User: How can a small helical binder grip a site where greasy methionine, leucine and isoleucine side chains lie among tyrosines, an asparagine and an aspartate? The target is a PTS EIIB type-3 domain-containing protein from Thomasclavelia.

Target: MVKYVCKFHIISRLKIEKGAYIVKKIVLLCDTYNDMAIANNYLVSKMKEASIKDSIECEIYACSIHDICEKAIDADVVLLTPLICFKQFLIEKIVDCPVEQIGIGAYANIDGQYILDKAFSKISENYVS

Starting binder: SRAALIAKRPAHMAAYIALKRVRKAFEKAGDPEDADFIRQLKKAIRKKKRKLARLQDRIDNYQEGQPDEDDDDDDN

Structure prediction before any mutation:
Amino acid sequence: MVKYVCKFHIISRLKIEKGAYIVKKIVLLCDTYNDMAIANNYLVSKMKEASIKDSIECEIYACSIHDICEKAIDADVVLLTPLICFKQFLIEKIVDCPVEQIGIGAYANIDGQYILDKAFSKISENYVS
Amino acid sequence: SRAALIAKRPAHMAAYIALKRVRKAFEKAGDPEDADFIRQLKKAIRKKKRKLARLQDRIDNYQEGQPDEDDDDDDN
């Protein structure tokens, strides 16, 4: 069965109209290796480009698990890169928001639009209010 | 366990492919100011390729009692 993703543009327009007090925060939680910072930051930049194209106001950050309490605790969704996915149960005990794995294919392809769309779909499933 | 090592391969392969895609994008853009950045990318790609090779070697030569904990000694 194909799950219908909430209409992304409709949600974005409603949030703009209701004011800036609901700016969604997306955190890309990454492994600790500096060599991967290049790919992870490039993925963040592609997600930001997609948000601009779709006229979505949101905050997107990458951080390591070492910074989770400082930088991710107030996130609306946490996305896990493939190398950190094995720690999902631990991460879910730390943050109150949904935690979603970035698909291996989407990560390998640096598919910022797909990953951004998935992030907002997950926020909508959690009845964001 | 050997199965835990095998389960790590797709994530490391995705990381390797992601780095190569980033390098290709910057090479296609052709900005001379990116030369040092592209060199760093090539180094990171070589390191990840070696990580994949070492992971495969650990799988191929697996012996009971071998550690399968988080292995970050290969990446700096």

Expert: It has to cover nonpolar surface without stranding polar groups. The binder's first helix lies across the target's Met36, Ala39, Tyr42, Pro82, Leu83, Ile104 and residues 107–110, while its second meets Asp35 and Ile38. All structures and outcomes here are computed, not measured, and are judged at the interface. Each mutant is compared with its parent, the best design so far.

User: Is the binder's Ala25→Asp with Ala29→Glu a predicted upgrade or downgrade?

Expert: An upgrade, and this becomes the parent. Ala25 only grazes the target's Tyr42, whereas Asp25 rests against it and forms a hydrogen bond. Position 29 has no lasting contact either way. The new bond plausibly outweighs the loss of two links, binder Arg21 to target Ala108's backbone and binder Lys47 to target Asp35, though neither mutation is tested alone.

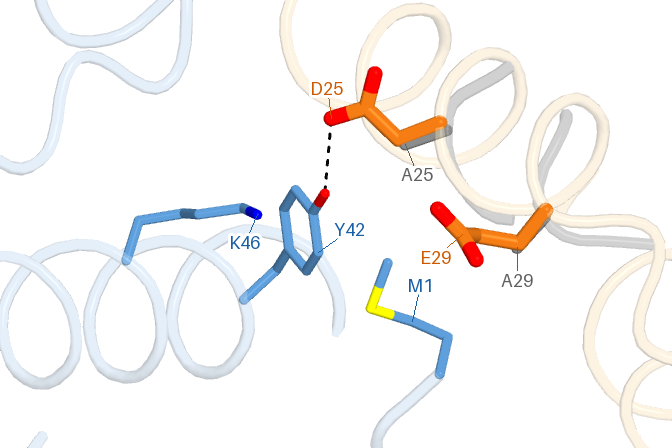
Ala25→Asp and Ala29→Glu near target Met1, Tyr42 and Lys46, with old side chains gray, new ones orange and target residues blue. Throughout, dashed lines are the polar contacts of just the one model drawn; the discussion ignores those that don't recur across predictions.

User: Will Ala14→Lys, Ala18→Thr and Arg21→His let the binder engage more strongly?

Expert: No, far less strongly, by prediction. In the parent, Ala14 touches the target's Ile104, Ala18 its Tyr107 and Ala108, and Arg21 its Asn109 and Ile110. The mutant has no reliable placement, so crowding is only a guess, and blame cannot be assigned.

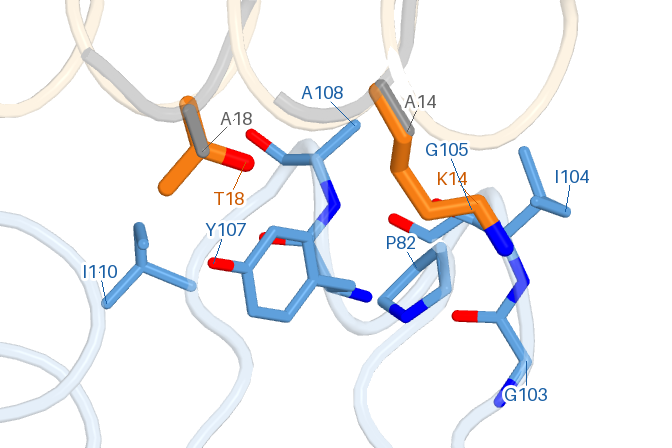
Ala14→Lys and Ala18→Thr laid onto the parent's pose, near target Ile104, Tyr107 and Ala108.

User: Does Arg21→His alone retain less predicted affinity than the parent?

Expert: No, about the same, and the parent stays. Histidine loses the hydrogen bond to the target's Asn109 but still touches Asn109 and Ile110. That bond seems dispensable, which points to position 14, position 18 or the combination in the triple mutant.

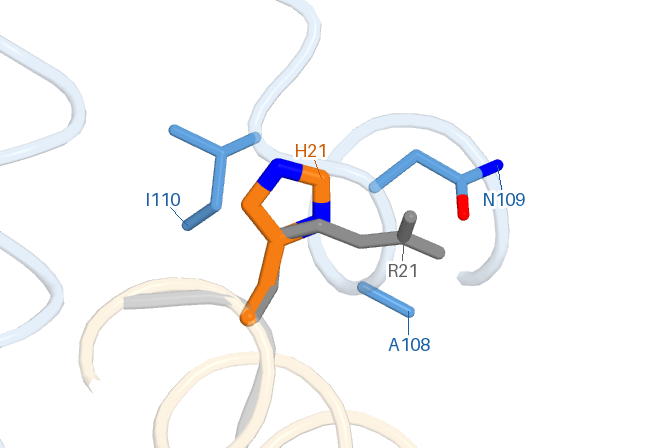
Arg21→His beside target Ala108, Asn109 and Ile110.

User: Would you expect Ala14→Pro to destabilise the complex?

Expert: Yes, probably severely. Proline still touches the target's Ile104, while binder Val22 loses target Ala39 and binder Leu19 gains target Ile38. Proline lacks the backbone NH that a helix needs, so it may distort this one.

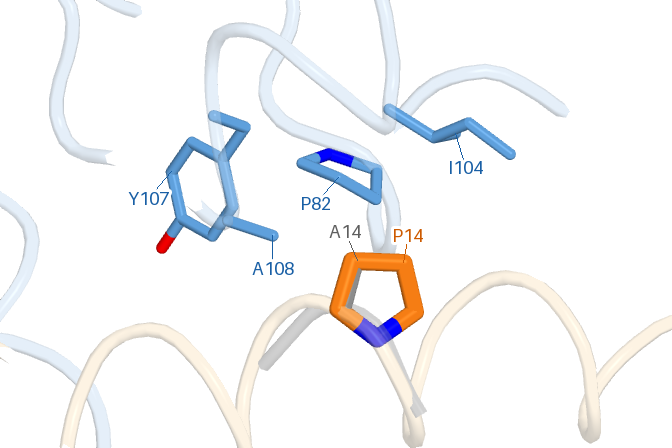
Ala14→Pro near target Pro82, Ile104, Tyr107 and Ala108.

User: Does Asp25→Phe push predicted affinity up or down?

Expert: Far down. No dependable pose emerges. Phenylalanine cannot reproduce aspartate's hydrogen bond to the target's Tyr42, but the starting alanine lacks it too, so the ring's bulk may also matter.

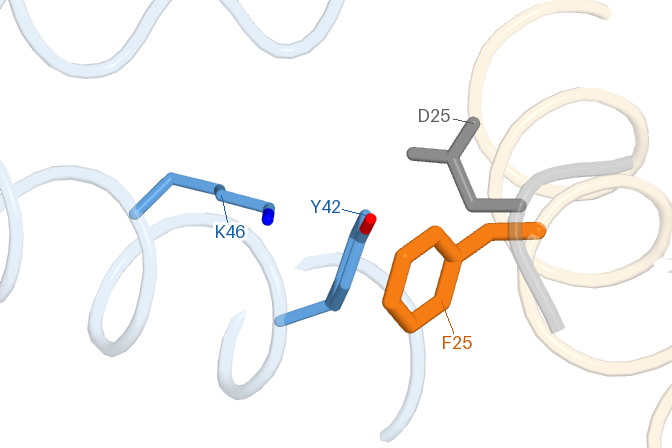
Asp25→Phe near target Tyr42 and Lys46.

User: Is Ala18→Phe an expected upgrade or downgrade?

Expert: Neither; a sideways move, so Ala18 stays. Alanine touches the target's Tyr107 and Ala108. The ring keeps Tyr107 and reaches Met36, Ala39, Asn40, Leu43 and Ile110. Binder Lys47 regains its salt bridge to target Asp35, but binder Leu41 leaves target Ile38. There is apparently room here, yet filling it brings no net gain.

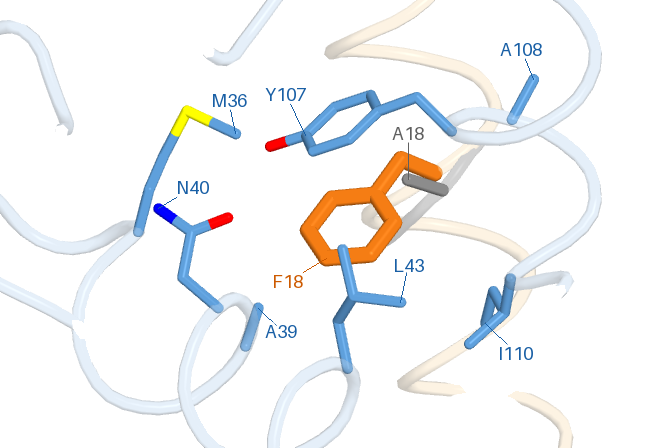
Ala18→Phe among target Met36, Ala39, Asn40, Leu43, Tyr107 and Ile110.

User: Will Glu29→Tyr give stronger engagement?

Expert: No, weaker in the prediction. Neither side chain holds onto the target, so contacts don't explain the drop. Glu29 stays.

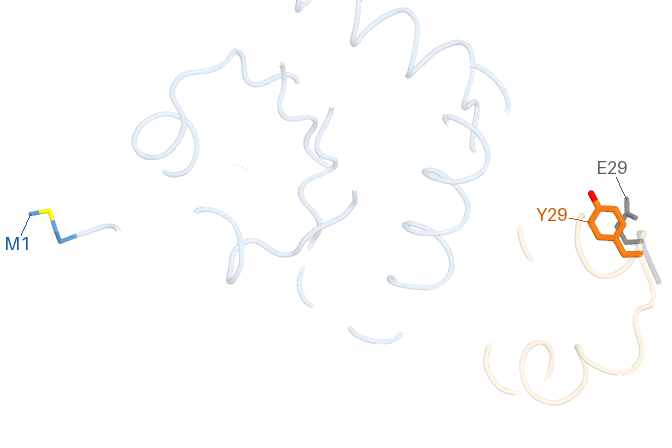
Glu29→Tyr near target Met1.

User: Does Ala14→Gln with Asp73→Asn retain less computed affinity?

Expert: Yes, far less. The binder adopts another pose, in which Gln14, away from the target's Ile104, hydrogen-bonds to the backbone of target Asp35, Ala37, Ile38 and Ala39. Position 73, in the binder's tail, has no stable contact before or after. Glutamine may not fit where alanine sits, though the pair isn't separated.

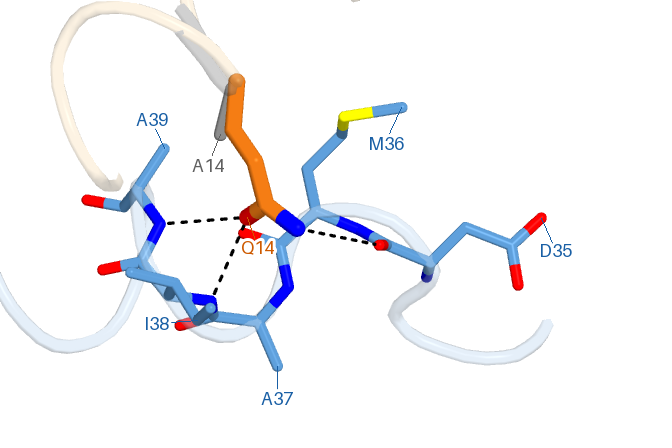
Ala14→Gln near target residues Asp35 to Ala39, with the old binder laid onto the new pose.

User: Would you expect Pro10→Asp with Phe26→Lys to destabilise the complex?

Expert: Yes, it is likely much less stable. Position 10 only skims the target's Ile104 in both forms. Phe26 lies against the target's Tyr42, whereas Lys26 finds no regular partner. The binder slips, and its Val22 loses target Ala39. Losing the aromatic contact is the likelier cause, but Asp10 could contribute.

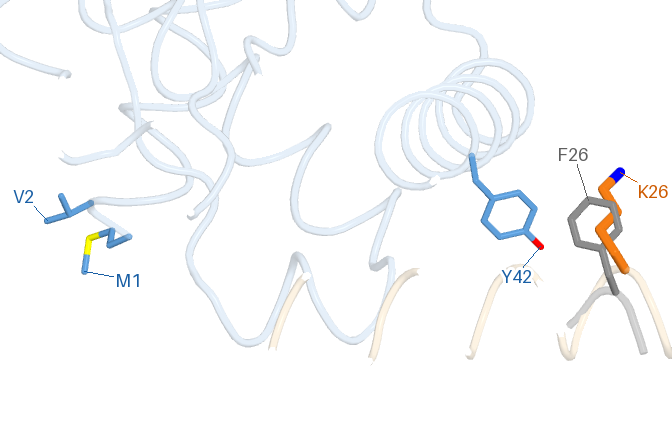
Phe26→Lys near target Met1, Val2 and Tyr42.

User: Which way does Val22→Thr move predicted affinity?

Expert: Up, making this the parent. Threonine has valine's branched shape and keeps its contacts with the target's Ala39 and Tyr42, while binder Gln40 gains target Ile38. No new hydrogen bond appears, so a subtle improvement in seating is one possible reason.

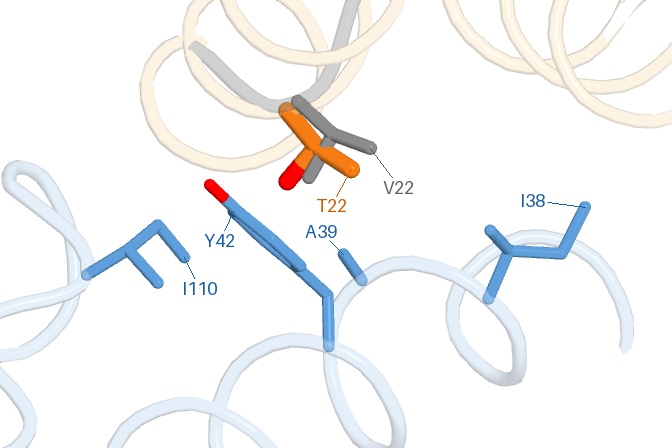
Val22→Thr near target Ile38, Ala39, Tyr42 and Ile110.

User: Is Leu19→Ala a modelled upgrade or downgrade?

Expert: A large downgrade. Alanine still touches the target's Met36, but the pose shifts, separating binder Ala14 from target Ile104 and binder Gln40 from target Ile38. Leucine's nonpolar bulk probably helps seat both helices.

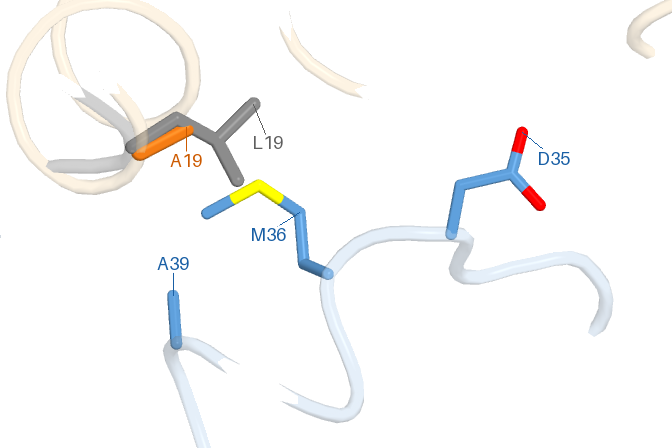
Leu19→Ala near target Asp35, Met36 and Ala39.

User: Will Ala11→Arg with Asp73→Glu strengthen engagement?

Expert: No, it is predicted to be far weaker. Ala11 nestles against the target's Pro82 and Leu83. In the mutant's different pose, Arg11 meets target Tyr42, Ile110 and Lys46, the last a like charge. Position 73 remains unengaged. A long, charged side chain probably suits alanine's nonpolar spot poorly, although it isn't tested alone.

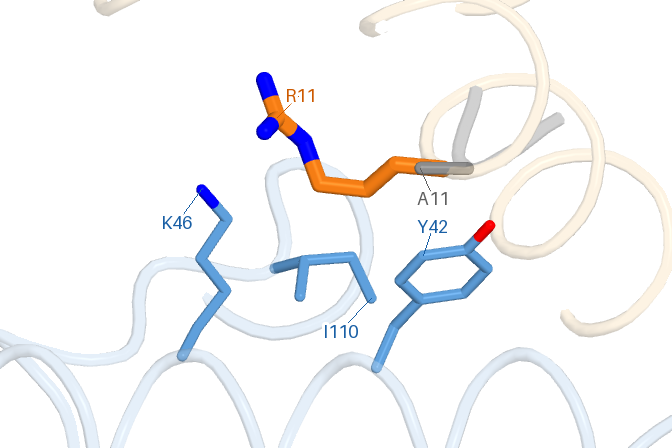
Ala11→Arg near target Tyr42, Lys46 and Ile110, with the old binder laid onto the new pose.

User: Does Ile17→Arg retain less predicted affinity?

Expert: Yes, less. Isoleucine leans on the target's Ala108, while arginine keeps no consistent contact and the binder sits differently. Ala108's methyl group presumably prefers a hydrocarbon neighbour to a charge.

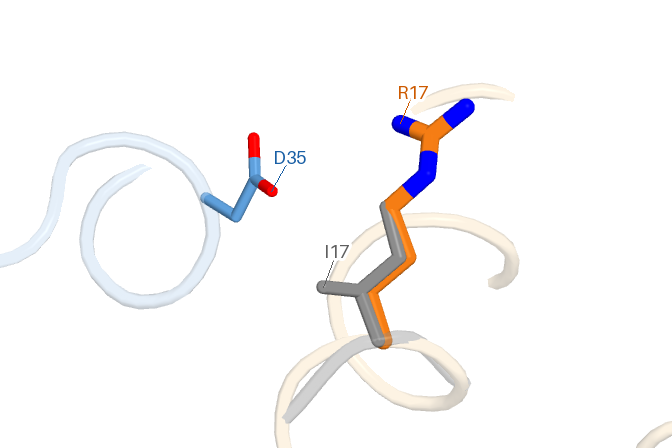
Ile17→Arg with target Asp35, the old binder laid onto the new pose.

User: Would you expect Arg23→Lys, Phe37→Ile and Asn76→Asp to destabilise the complex?

Expert: No, it is likely stabilised, and this becomes the parent. Ile37 touches the target's Ile38, as phenylalanine does, while positions 23 and 76 have no persistent contacts. The branched side chain may fit Ile38 better, but no single mutation can be credited.

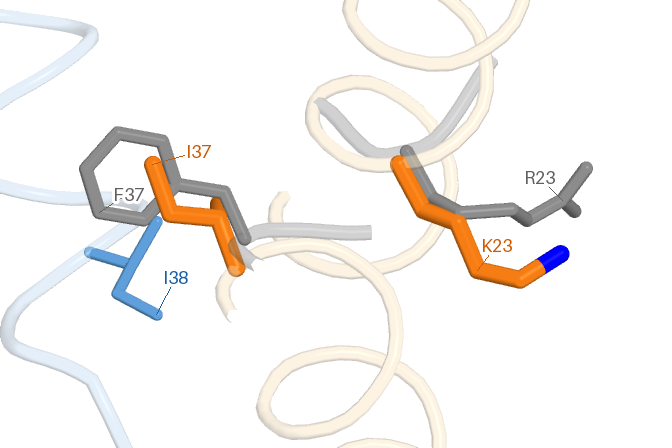
Phe37→Ile and Arg23→Lys, with target Ile38.

User: Do Ala35→Lys and Arg46→Lys push expected affinity up or down?

Expert: Neither, it seems, so the parent stays. Both positions are on the binder's second helix and remain clear of the target, which may explain the indifference.

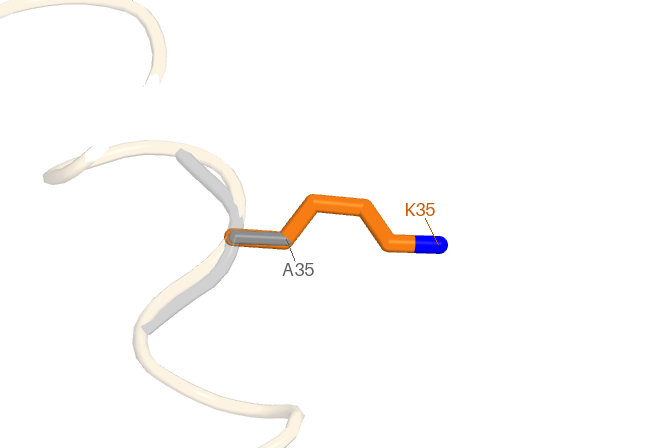
Ala35→Lys, with no target residue near enough to draw.

User: Is Lys28→Glu with Gln40→Lys a predicted upgrade or downgrade?

Expert: Another sideways move, and neither is kept. Position 28 has no sustained contact with either charge. Lys40 touches the target's Ile38 as glutamine does, perhaps because both have a hydrocarbon stem.

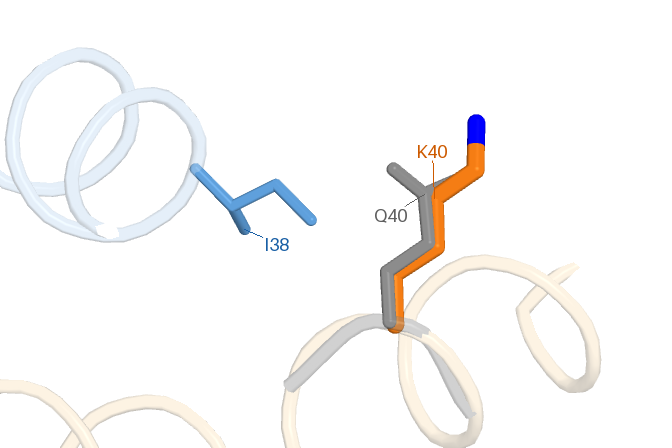
Lys28→Glu and Gln40→Lys, with target Ile38.

User: Which design comes out best overall?

Expert: The one carrying Val22→Thr, Arg23→Lys, Ala25→Asp, Ala29→Glu, Phe37→Ile and Asn76→Asp. It is predicted to bind far better than the start, with a confidently modelled interface.

Final binder: SRAALIAKRPAHMAAYIALKRTKKDFEKEGDPEDADIIRQLKKAIRKKKRKLARLQDRIDNYQEGQPDEDDDDDDD

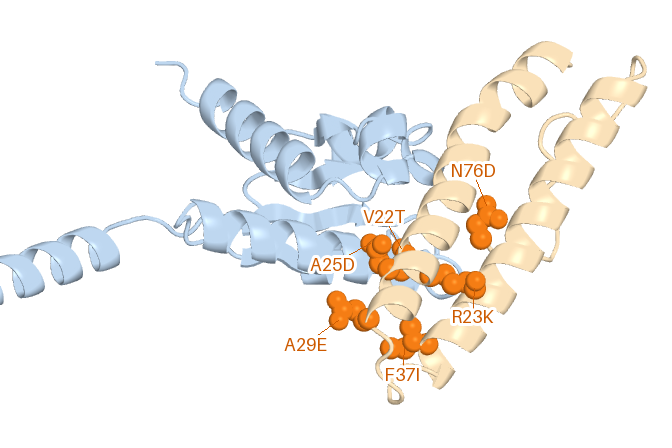
The final complex, target pale blue and binder pale orange, with side chains that differ from the start as orange spheres.

User: What does this target want from a binder?

Expert: The predictions favor an intact first helix with small residues at binder positions 11 and 14, facing the target's Pro82, Leu83 and Ile104. They favor nonpolar bulk at binder 17 and 19, against target Ala108 and Met36. Around the target's Tyr42, they favor a compact threonine at 22, a hydrogen-bonding aspartate at 25 and an aromatic ring at 26.

On the best binder's second helix, Ile37, Gln40 and Leu41 cover target Ile38, while Lys47 forms a salt bridge with target Asp35. Binder position 18 tolerates phenylalanine and 21 tolerates histidine, without predicted gain.

The predictions argue against proline at 14, a ring at 25, tyrosine at 29, shrinking Leu19 and arginine at 17. Less certainly, since these come with other mutations, they disfavor long polar side chains at 11 and 14 and lysine at 26.